The target was the fibronectin type-III domain of Interference hedgehog from Drosophila melanogaster.

Target sequence: VPELLEIEEYSETAVVLHWSLASDADEHLITGYYAYYRPSSSAGEYFKATIEGAHARSFKIAPLETATMYEFKLQSFSAASASEFSALKQGRTQRP

Starting antibody Fv, numbered sequentially along each chain: VH: EVQLVESGGGLVQPGGSLRLSCAASGFTFSKSAMNWVRQAPGKGLEWVSWINKKGKFTYYADSVKGRFTISRDNAKNSLSLQMNSLRDEDTAVYYCARSNPDLDRFPMDVWGQGTTVTVSS VL: DIQMTQSPSSVSASVGDRVTITCRASQGINNDLAWYQQKPGKAPKFLIYAADKLHSGVPSRFSGSGSGTDFTLTISSLQPEDFATYYCLQDYLIEITFGGGTKVEIK

The predicted pose of the binder on its target:
């Protein structure tokens, strides 16, 4: 299970996710990561980003609405399965 | 005018250390992520390192991990690259370059003119 | 890391020719592909981002296309100032990687 470290305000329409893996994680079994996100005020379905590469530790999510708080969760996946989700973490885009 | 000026290059022996600096002007330095990119003589471009706008997160190419440290001082509008345990293959022109957040992308829109590092016994 | 394979390594062309350069990524990178131009002794010049968007001030004879793994840069009518080396790079990850370059030479 990846740990979301921060949802970095990158720009008015983008954030960068930063995460880590536990030292005992079997990185060689990982194909990539799924990031799910939605506006924090929304009860709707999550948007999904597929992140290829087991060694990835950051990813840019864009475009997003300006000055908007989003919630994020992250999981790793392999050919056969996906991990449990990380804890939800909030982050926002910059104001104009 | 947006400008980046590198300094600190020179001749150094293998195993030695060198610190590069990059002075930024003409834009709000603290709002941009910054990069170092190098080019060995007669070779292509190689990304070296990235630092986010607040200096909290850093990323490195595998070829330099553990040996190079990127840092920034937003009060002085400066970017630095500390290079330790230098090898012959680190010989290159080193550019500092800005990732413009207005493009929501990581590619560099402004580059300095470069500073030359030569690692030779 | 994501490897970027650029072809051809060089091309000889005349002023007015249409030139096409290709770039292939070792994995899917969506549209996270940029193109740079570099002349000898100079820093690279930013041309295209997001695979097909021209950076400000870049002449309209430059265009980019592609998504996923296969990308192209096209110069519709080569001008004398376009003789240079061209690099693609992926910005899918923060750990960006460049292609090996394509040298465009006068015939």
């Amino acid at each position: 299970v990846p740990e979301l470290l921060e949802i970095e305000e990158y720009s008015e329409t983008a954030v960068v996710l930063h995460w880590s893996l536990a030292s005992d994680a079997d990185e060689h079994l990982i194909t990539g990561y799924y990031a799910y996100y939605r506006p924090s005020s929304s009860a709707g379905e999550y948007f999904k980003a597929t992140i290829e590469g087991a060694h990835a530790r950051s990813f840019k999510i864009a475009p997003l609405e300006t000055a908007t708080m989003y919630e994020f969760k992250l999981q790793s996946f392999s050919a056969a399965s996906a991990s449990e989700f990380s804890a939800l973490k909030q982050g926002r885009t910059q104001r104009p | 005018e947006v400008q980046l000026v590198e300094s600190g290059g020179g001749l150094v022996q293998p195993g030695g250390s060198l610190r590069l600096s990059c002075a930024a002007s003409g834009f709000t330095f603290s709002k941009s992520a910054m990069n170092w990119v190098r080019q060995a003589p007669g070779k292509g471009l190689e990304w070296v390192s990235w630092i986010n706008k607040k200096g909290k997160f850093t990323y490195y190419a595998d070829s330099v991990k553990g040996r190079f440290t990127i840092s920034r001082d937003n009060a002085k509008n400066s970017l630095s690259l500390q290079m330790n345990s230098l090898r012959d293959e680190d010989t290159a022109v080193y550019y500092c370059a800005r990732s413009n957040p207005d493009l929501d992308r990581f590619p560099m829109d402004v580059w300095g003119q470069g500073t030359t590092v030569t690692v030779s016994s | 890391d994501i490897q970027m394979t650029q072809s051809p390594s060089s091309v000889s062309a005349s002023v007015g020719d249409r030139v096409t350069i290709t770039c292939r990524a070792s994995q899917g990178i969506n549209n996270d592909l940029a193109w740079y131009q570099q002349k000898p002794g100079k820093a690279p010049k930013f041309l295209i981002y997001a695979a097909d968007k021209l950076h400000s001030g870049v002449p309209s004879r430059f265009s980019g296309s592609g998504s996923g793994t296969d990308f192209t840069l096209t110069i519709s009518s080569l001008q004398p100032e376009d003789f240079a080396t061209y690099y693609c790079l992926q910005d899918y990850l923060i750990e960006i990687t460049f292609g090996g370059g394509t040298k465009v030479e006068i015939k």

Every structure and every effect on binding described here was computed rather than measured.

## Step 1: heavy-chain L103R

Heavy-chain L103, in CDR-H3, had no stable contact with the target and was swapped for arginine. Relative to the starting design, the first incumbent, predicted affinity was lowered. The arginine found no lasting partner either. Although contacts formed elsewhere, hydrogen bonds from heavy-chain D104 to target S11 and from the heavy-chain R105 backbone to target Y10 were lost, suggesting that the swap disturbed its neighbours in the loop.

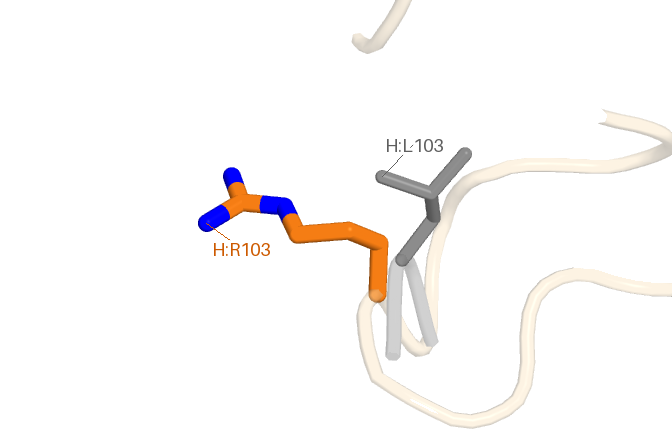
Heavy-chain L103R, with the old side chain gray and the new one orange; target residues, blue in close-ups, are too distant to appear here. Only one of the repeated predictions is pictured each time, with dashes for its possible hydrogen bonds; only those that persist from model to model count as bonds in the text.

## Step 2: heavy-chain Y59L

In CDR-H2, heavy-chain Y59 lay against target H18 and S58 and hydrogen-bonded to H18 and the R57 backbone. For Y59L, the model returned impaired binding. Leucine only grazed target S58, probably because it lacked both the ring that covered the histidine and a hydroxyl for hydrogen bonding.

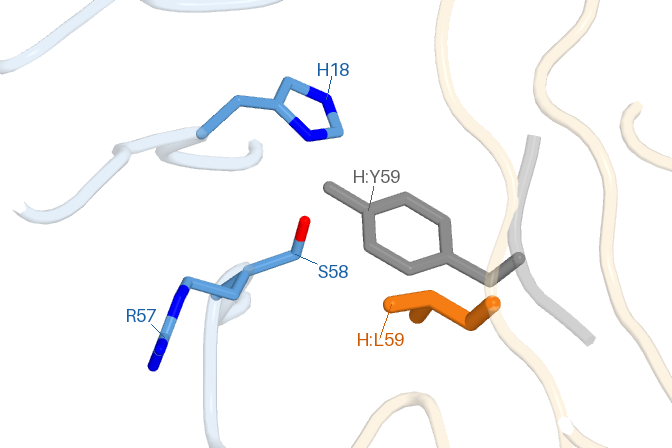
Heavy-chain Y59L beside target H18, R57 and S58.

## Step 3: heavy-chain F106L

Heavy-chain F106, in CDR-H3, rested on target Y10, V16 and K60. After its swap to leucine, binding was predicted to be reduced. Only a faint contact with target Y10 remained, and light-chain Y92 lost its hydrogen bond to the target E52 backbone. Hydrophobicity alone seemed insufficient for a patch that the broader aromatic ring had spanned.

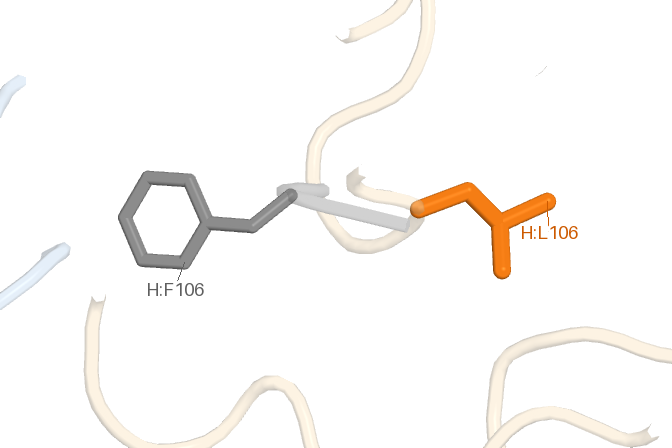
Heavy-chain F106L, with the old binder laid onto the new pose and no target residue near enough to draw.

## Step 4: light-chain I94L

Light-chain I94, in CDR-L3, sat against target S58. With leucine in its place, the antibody was expected to be an essentially unchanged partner, and the incumbent stayed. Contact with S58 became marginal, while heavy-chain F57 picked up target L5. The exact branching of this side chain appeared to matter little.

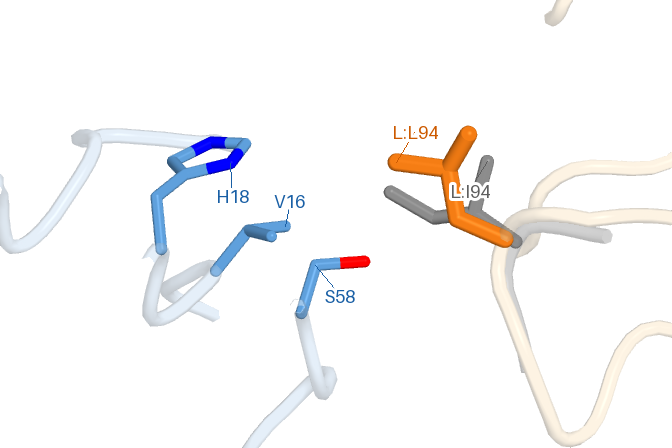
Light-chain I94L with target V16, H18 and S58.

## Step 5: heavy-chain N52W

Heavy-chain N52, in CDR-H2, lay against target E8 and hydrogen-bonded to it. Tryptophan was substituted, and relative to the incumbent, predicted affinity was greatly lowered. The complex could not be modelled reliably, so no new contacts could be assigned. A bulky indole may not have fitted where a small amide had met the glutamate.

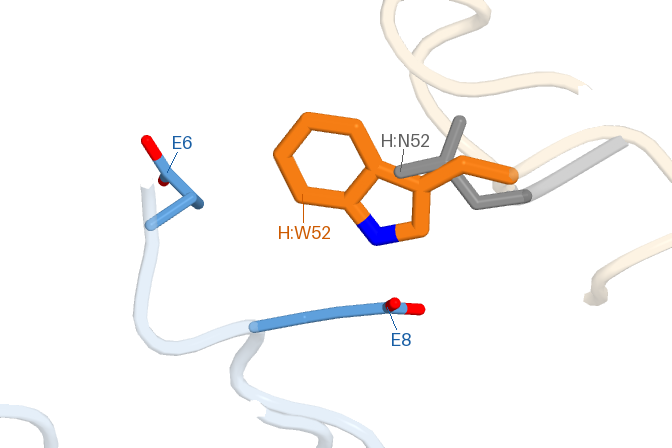
Heavy-chain N52W near target E6 and E8.

## Step 6: heavy-chain N52Y

The same heavy-chain asparagine, the partner of target E8, was next swapped for tyrosine. The model reported severely impaired binding, again without a trustworthy placement of the antibody. Since tyrosine and tryptophan can both donate a hydrogen bond, size and geometry were the likelier problem.

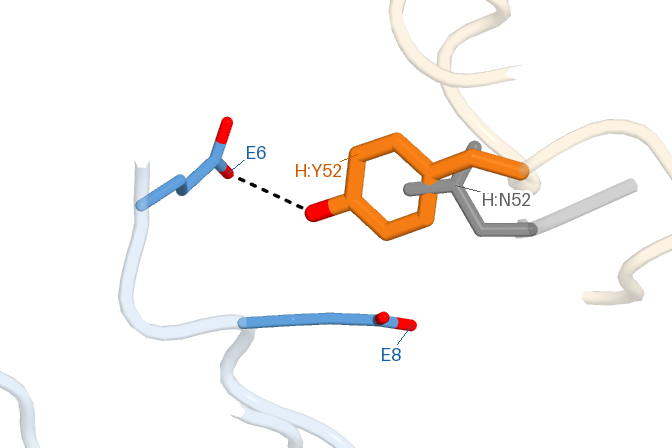
Heavy-chain N52Y near target E6 and E8.

## Step 7: light-chain Y92W

Light-chain Y92, in CDR-L3, leaned on target F59 and hydrogen-bonded to the backbone of target T50 and E52. Computed binding after Y92W was about the same, and the swap was not retained. Tryptophan kept the F59 contact but neither hydrogen bond, while heavy-chain F57 gained target L5. Aromatic packing may therefore have mattered more here than those bonds.

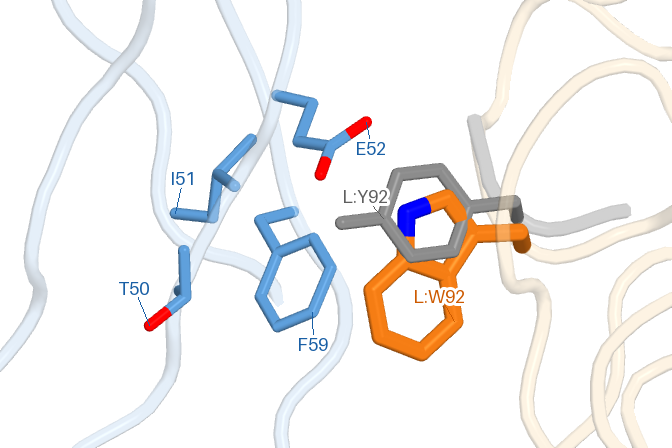
Light-chain Y92W with target T50, I51, E52 and F59.

## Step 8: light-chain D32A

Light-chain D32, in CDR-L1, only brushed target K60. With alanine there, the antibody was predicted to be a far looser partner. Alanine made no stable contact, and heavy-chain D104 lost its hydrogen bonds to target S11 and T13, along with its packing against T13. New backbone-mediated bonds to target Y10 and K60 did not compensate. A negative charge near the lysine may have helped to position the wider interface.

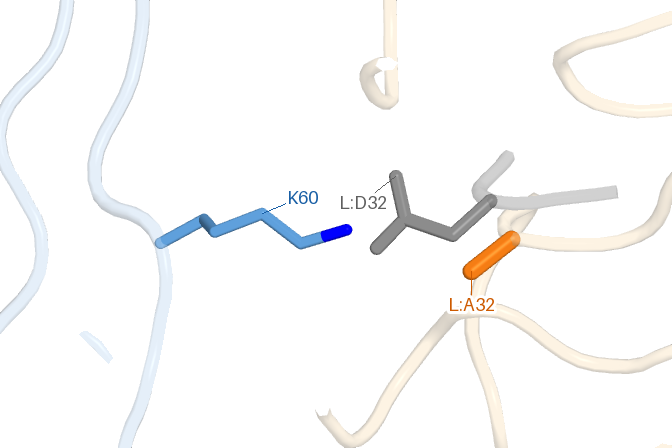
Light-chain D32A beside target K60.

## Step 9: light-chain I96Q

Light-chain I96, in CDR-L3, had no persistent target contact and was swapped for glutamine. Relative to the incumbent, predicted affinity was raised, and I96Q was carried forward. Glutamine did not engage the target either, but heavy-chain P101 now met target Y10 and heavy-chain R105 settled against target K60. The benefit was presumably indirect, perhaps through the seating of CDR-H3, although the contacts did not reveal how.

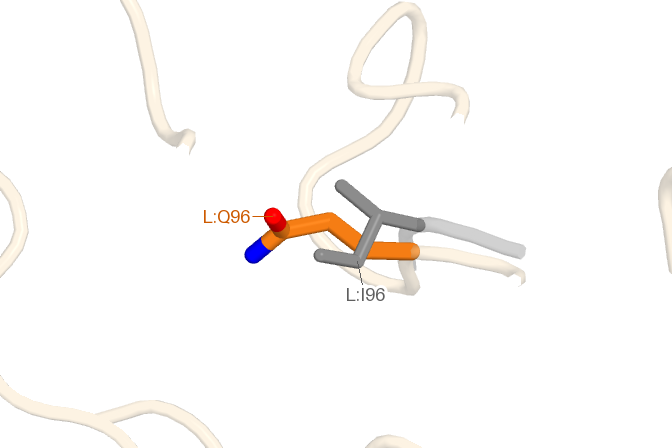
Light-chain I96Q, with no target residue close enough to draw.

## Step 10: heavy-chain F57M

In the new incumbent, heavy-chain F57 of CDR-H2 touched target L5, E6 and H18. For F57M, the model returned improved binding, and this design became the incumbent. Methionine kept E6 and H18 and released L5, while heavy-chain K56 gained packing against target E6. A flexible side chain may have followed the strand surface more closely than a rigid ring, leaving room for the adjacent lysine.

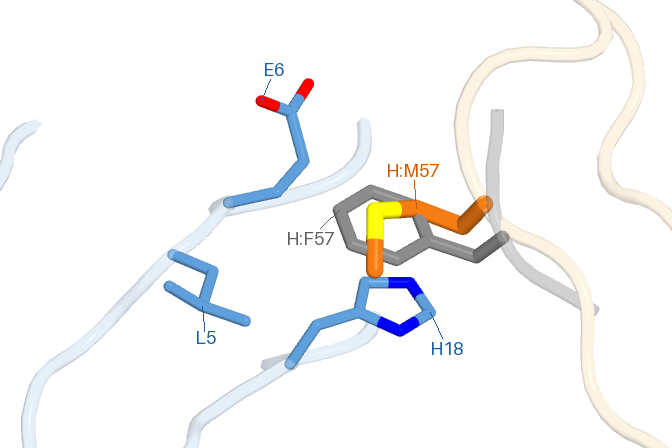
Heavy-chain F57M with target L5, E6 and H18.

## Step 11: heavy-chain L103R

Heavy-chain L103, still without a stable target contact, was again swapped for arginine, now alongside light-chain Q96 and heavy-chain M57. Binding afterwards was predicted to be sharply reduced. Arginine skimmed target Y10 and S11, and both contacts gained in step 9 disappeared. Target K60 also exchanged its hydrogen bond with the light-chain D91 backbone for one with the heavy-chain D104 backbone. As before, the arginine seemed to unsettle CDR-H3.

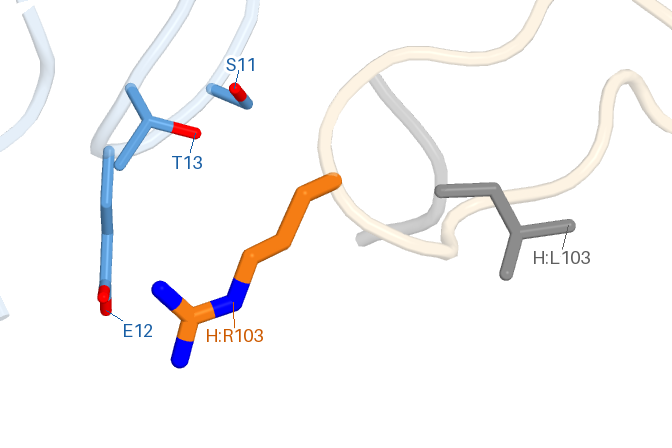
Heavy-chain L103R near target S11, E12 and T13.

## Step 12: heavy-chain P101F

Heavy-chain P101, in CDR-H3, rested against target Y10. With phenylalanine introduced, the antibody was expected to be a looser partner. The new ring left Y10 and scarcely reached target S11, while heavy-chain D104 lost its packing against target T13 and A62. Proline's compact shape and restricted backbone probably supported the loop in a way that phenylalanine could not.

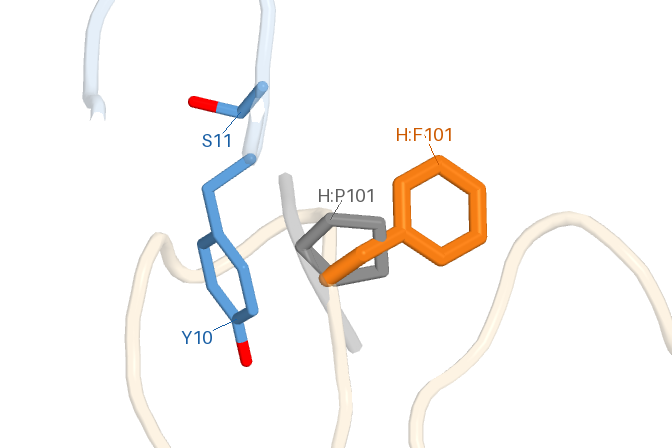
Heavy-chain P101F with target Y10 and S11.

## Step 13: light-chain D32Y

By this stage, light-chain D32 formed a salt bridge with target K60. It was swapped for tyrosine, and predicted affinity fell far below that of the incumbent. Tyrosine made only glancing contact with the lysine, and CDR-H3 lost packing against target Y10, T13 and A62. With both a small and a large neutral replacement disfavoured, the missing carboxylate was the likeliest common cause.

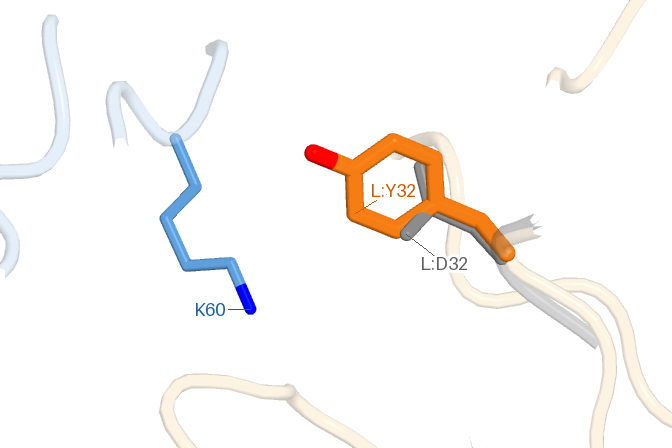
Light-chain D32Y beside target K60.

## Step 14: light-chain L93W

Light-chain L93, in CDR-L3, contacted target A56. The model indicated improved binding for L93W, which joined the incumbent. Tryptophan retained A56 and extended across target G53 and H55, with no contacts lost elsewhere. Its broad, flat ring plausibly suited this target loop, where glycine leaves the backbone accessible.

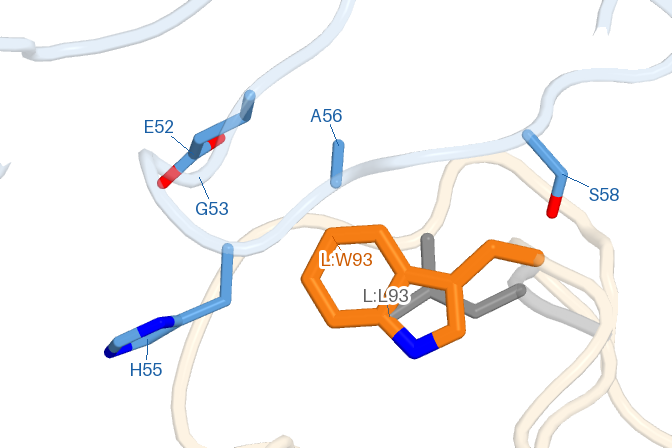
Light-chain L93W with target E52, G53, H55, A56 and S58.

## Step 15: light-chain W93S

The newly installed light-chain W93, covering target G53, H55 and A56, was then swapped for serine. Predicted binding was reduced, so tryptophan stayed. Serine gave up that loop and only brushed target S58, while light-chain Y92 lost its packing against target E52. This supported the inference that the position rewarded surface coverage.

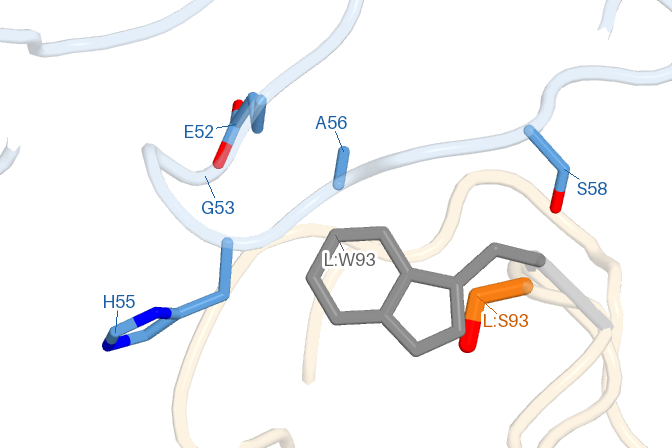
Light-chain W93S with target E52, G53, H55, A56 and S58.

## Step 16: light-chain D91Q

Light-chain D91, in CDR-L3, held target K60 through a salt bridge and a hydrogen bond from its own backbone. With glutamine there, the antibody was predicted to be a much looser partner. The backbone bond survived but the salt bridge did not, and heavy-chain D104 lost its hydrogen bonds to target S11 and T13 and its contact with A14. Gains at other positions did not offset this. As in step 8, removing an acid near K60 appeared to disturb CDR-H3 as well.

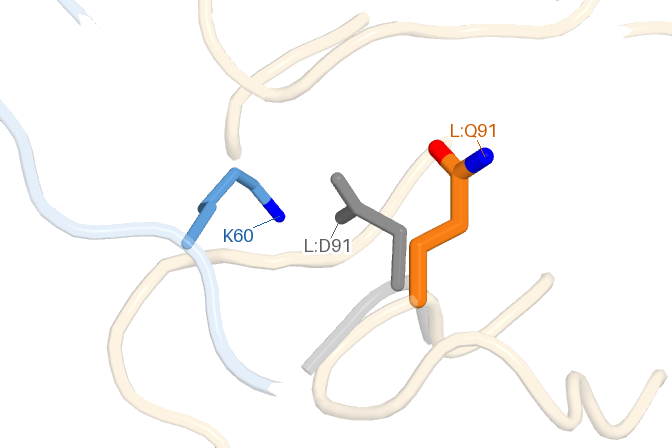
Light-chain D91Q beside target K60.

## Step 17: heavy-chain R105D

Heavy-chain R105, in CDR-H3, hydrogen-bonded through its backbone to target Y10 and lay against target K60, despite their shared positive charge. For R105D, the model returned severely impaired binding. Aspartate made only marginal contact with either residue. K60 gained a bond to the heavy-chain D104 backbone but lost its salt bridge with light-chain D32 and its bond to the light-chain D91 backbone. An extra carboxylate may have disrupted an already acidic cluster around the lysine.

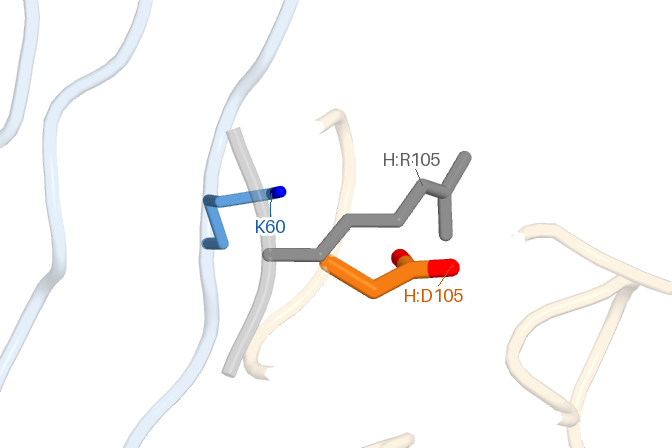
Heavy-chain R105D beside target K60.

## Step 18: heavy-chain R105S

The same heavy-chain arginine, in contact with target Y10 and K60, was swapped for serine. Computed binding was essentially unchanged, and the incumbent stayed. Serine preserved the backbone bond to Y10. K60 kept its salt bridge with light-chain D32 and gained a bond to the heavy-chain D104 backbone, but lost both links to light-chain D91. Arginine thus seemed dispensable, implicating the added negative charge in step 17. The result also suggested that the lost salt bridge alone did not explain step 16.

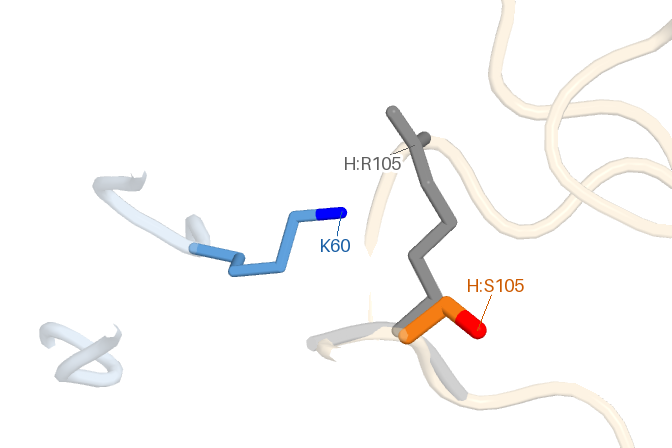
Heavy-chain R105S beside target K60.

## The resulting design

The best design combined light-chain I96Q, heavy-chain F57M and light-chain L93W. It was predicted to bind far better than the starting antibody, and its interface was modelled with confidence.

Final sequence: VH: EVQLVESGGGLVQPGGSLRLSCAASGFTFSKSAMNWVRQAPGKGLEWVSWINKKGKMTYYADSVKGRFTISRDNAKNSLSLQMNSLRDEDTAVYYCARSNPDLDRFPMDVWGQGTTVTVSS VL: DIQMTQSPSSVSASVGDRVTITCRASQGINNDLAWYQQKPGKAPKFLIYAADKLHSGVPSRFSGSGSGTDFTLTISSLQPEDFATYYCLQDYWIEQTFGGGTKVEIK

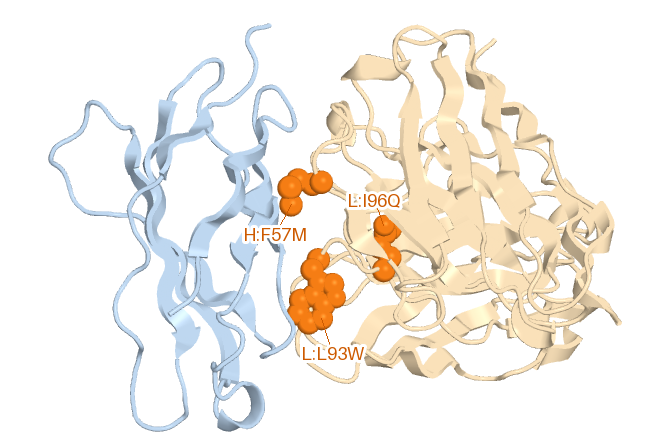
The whole final complex, with the target pale blue, the binder pale orange and the side chains that differ from the start as orange spheres.

Around target K60, the predictions favoured aspartates at light-chain 32 and 91, an aromatic ring at heavy-chain 106, and arginine or serine at heavy-chain 105. Proline at heavy-chain 101, leucine at heavy-chain 103 and glutamine at light-chain 96 were also preferred, probably for supporting CDR-H3. Heavy-chain D104 was never swapped, but its hold on target S11 or T13 weakened in several disfavoured designs.

Along the target strands bearing E6, E8 and H18, the preferred heavy-chain residues were a small polar asparagine at 52, a flexible methionine at 57 and a hydrogen-bonding tyrosine at 59. The target loop from G53 to A56 was best covered by tryptophan at light-chain 93, while light-chain 92 and 94 each tolerated a conservative swap.

The changes to avoid, by these predictions, were bulky aromatics at heavy-chain 52 or 101, arginine at heavy-chain 103, aspartate at heavy-chain 105, loss of the rings at heavy-chain 59 and 106 or light-chain 93, and removal of either light-chain acid beside target K60.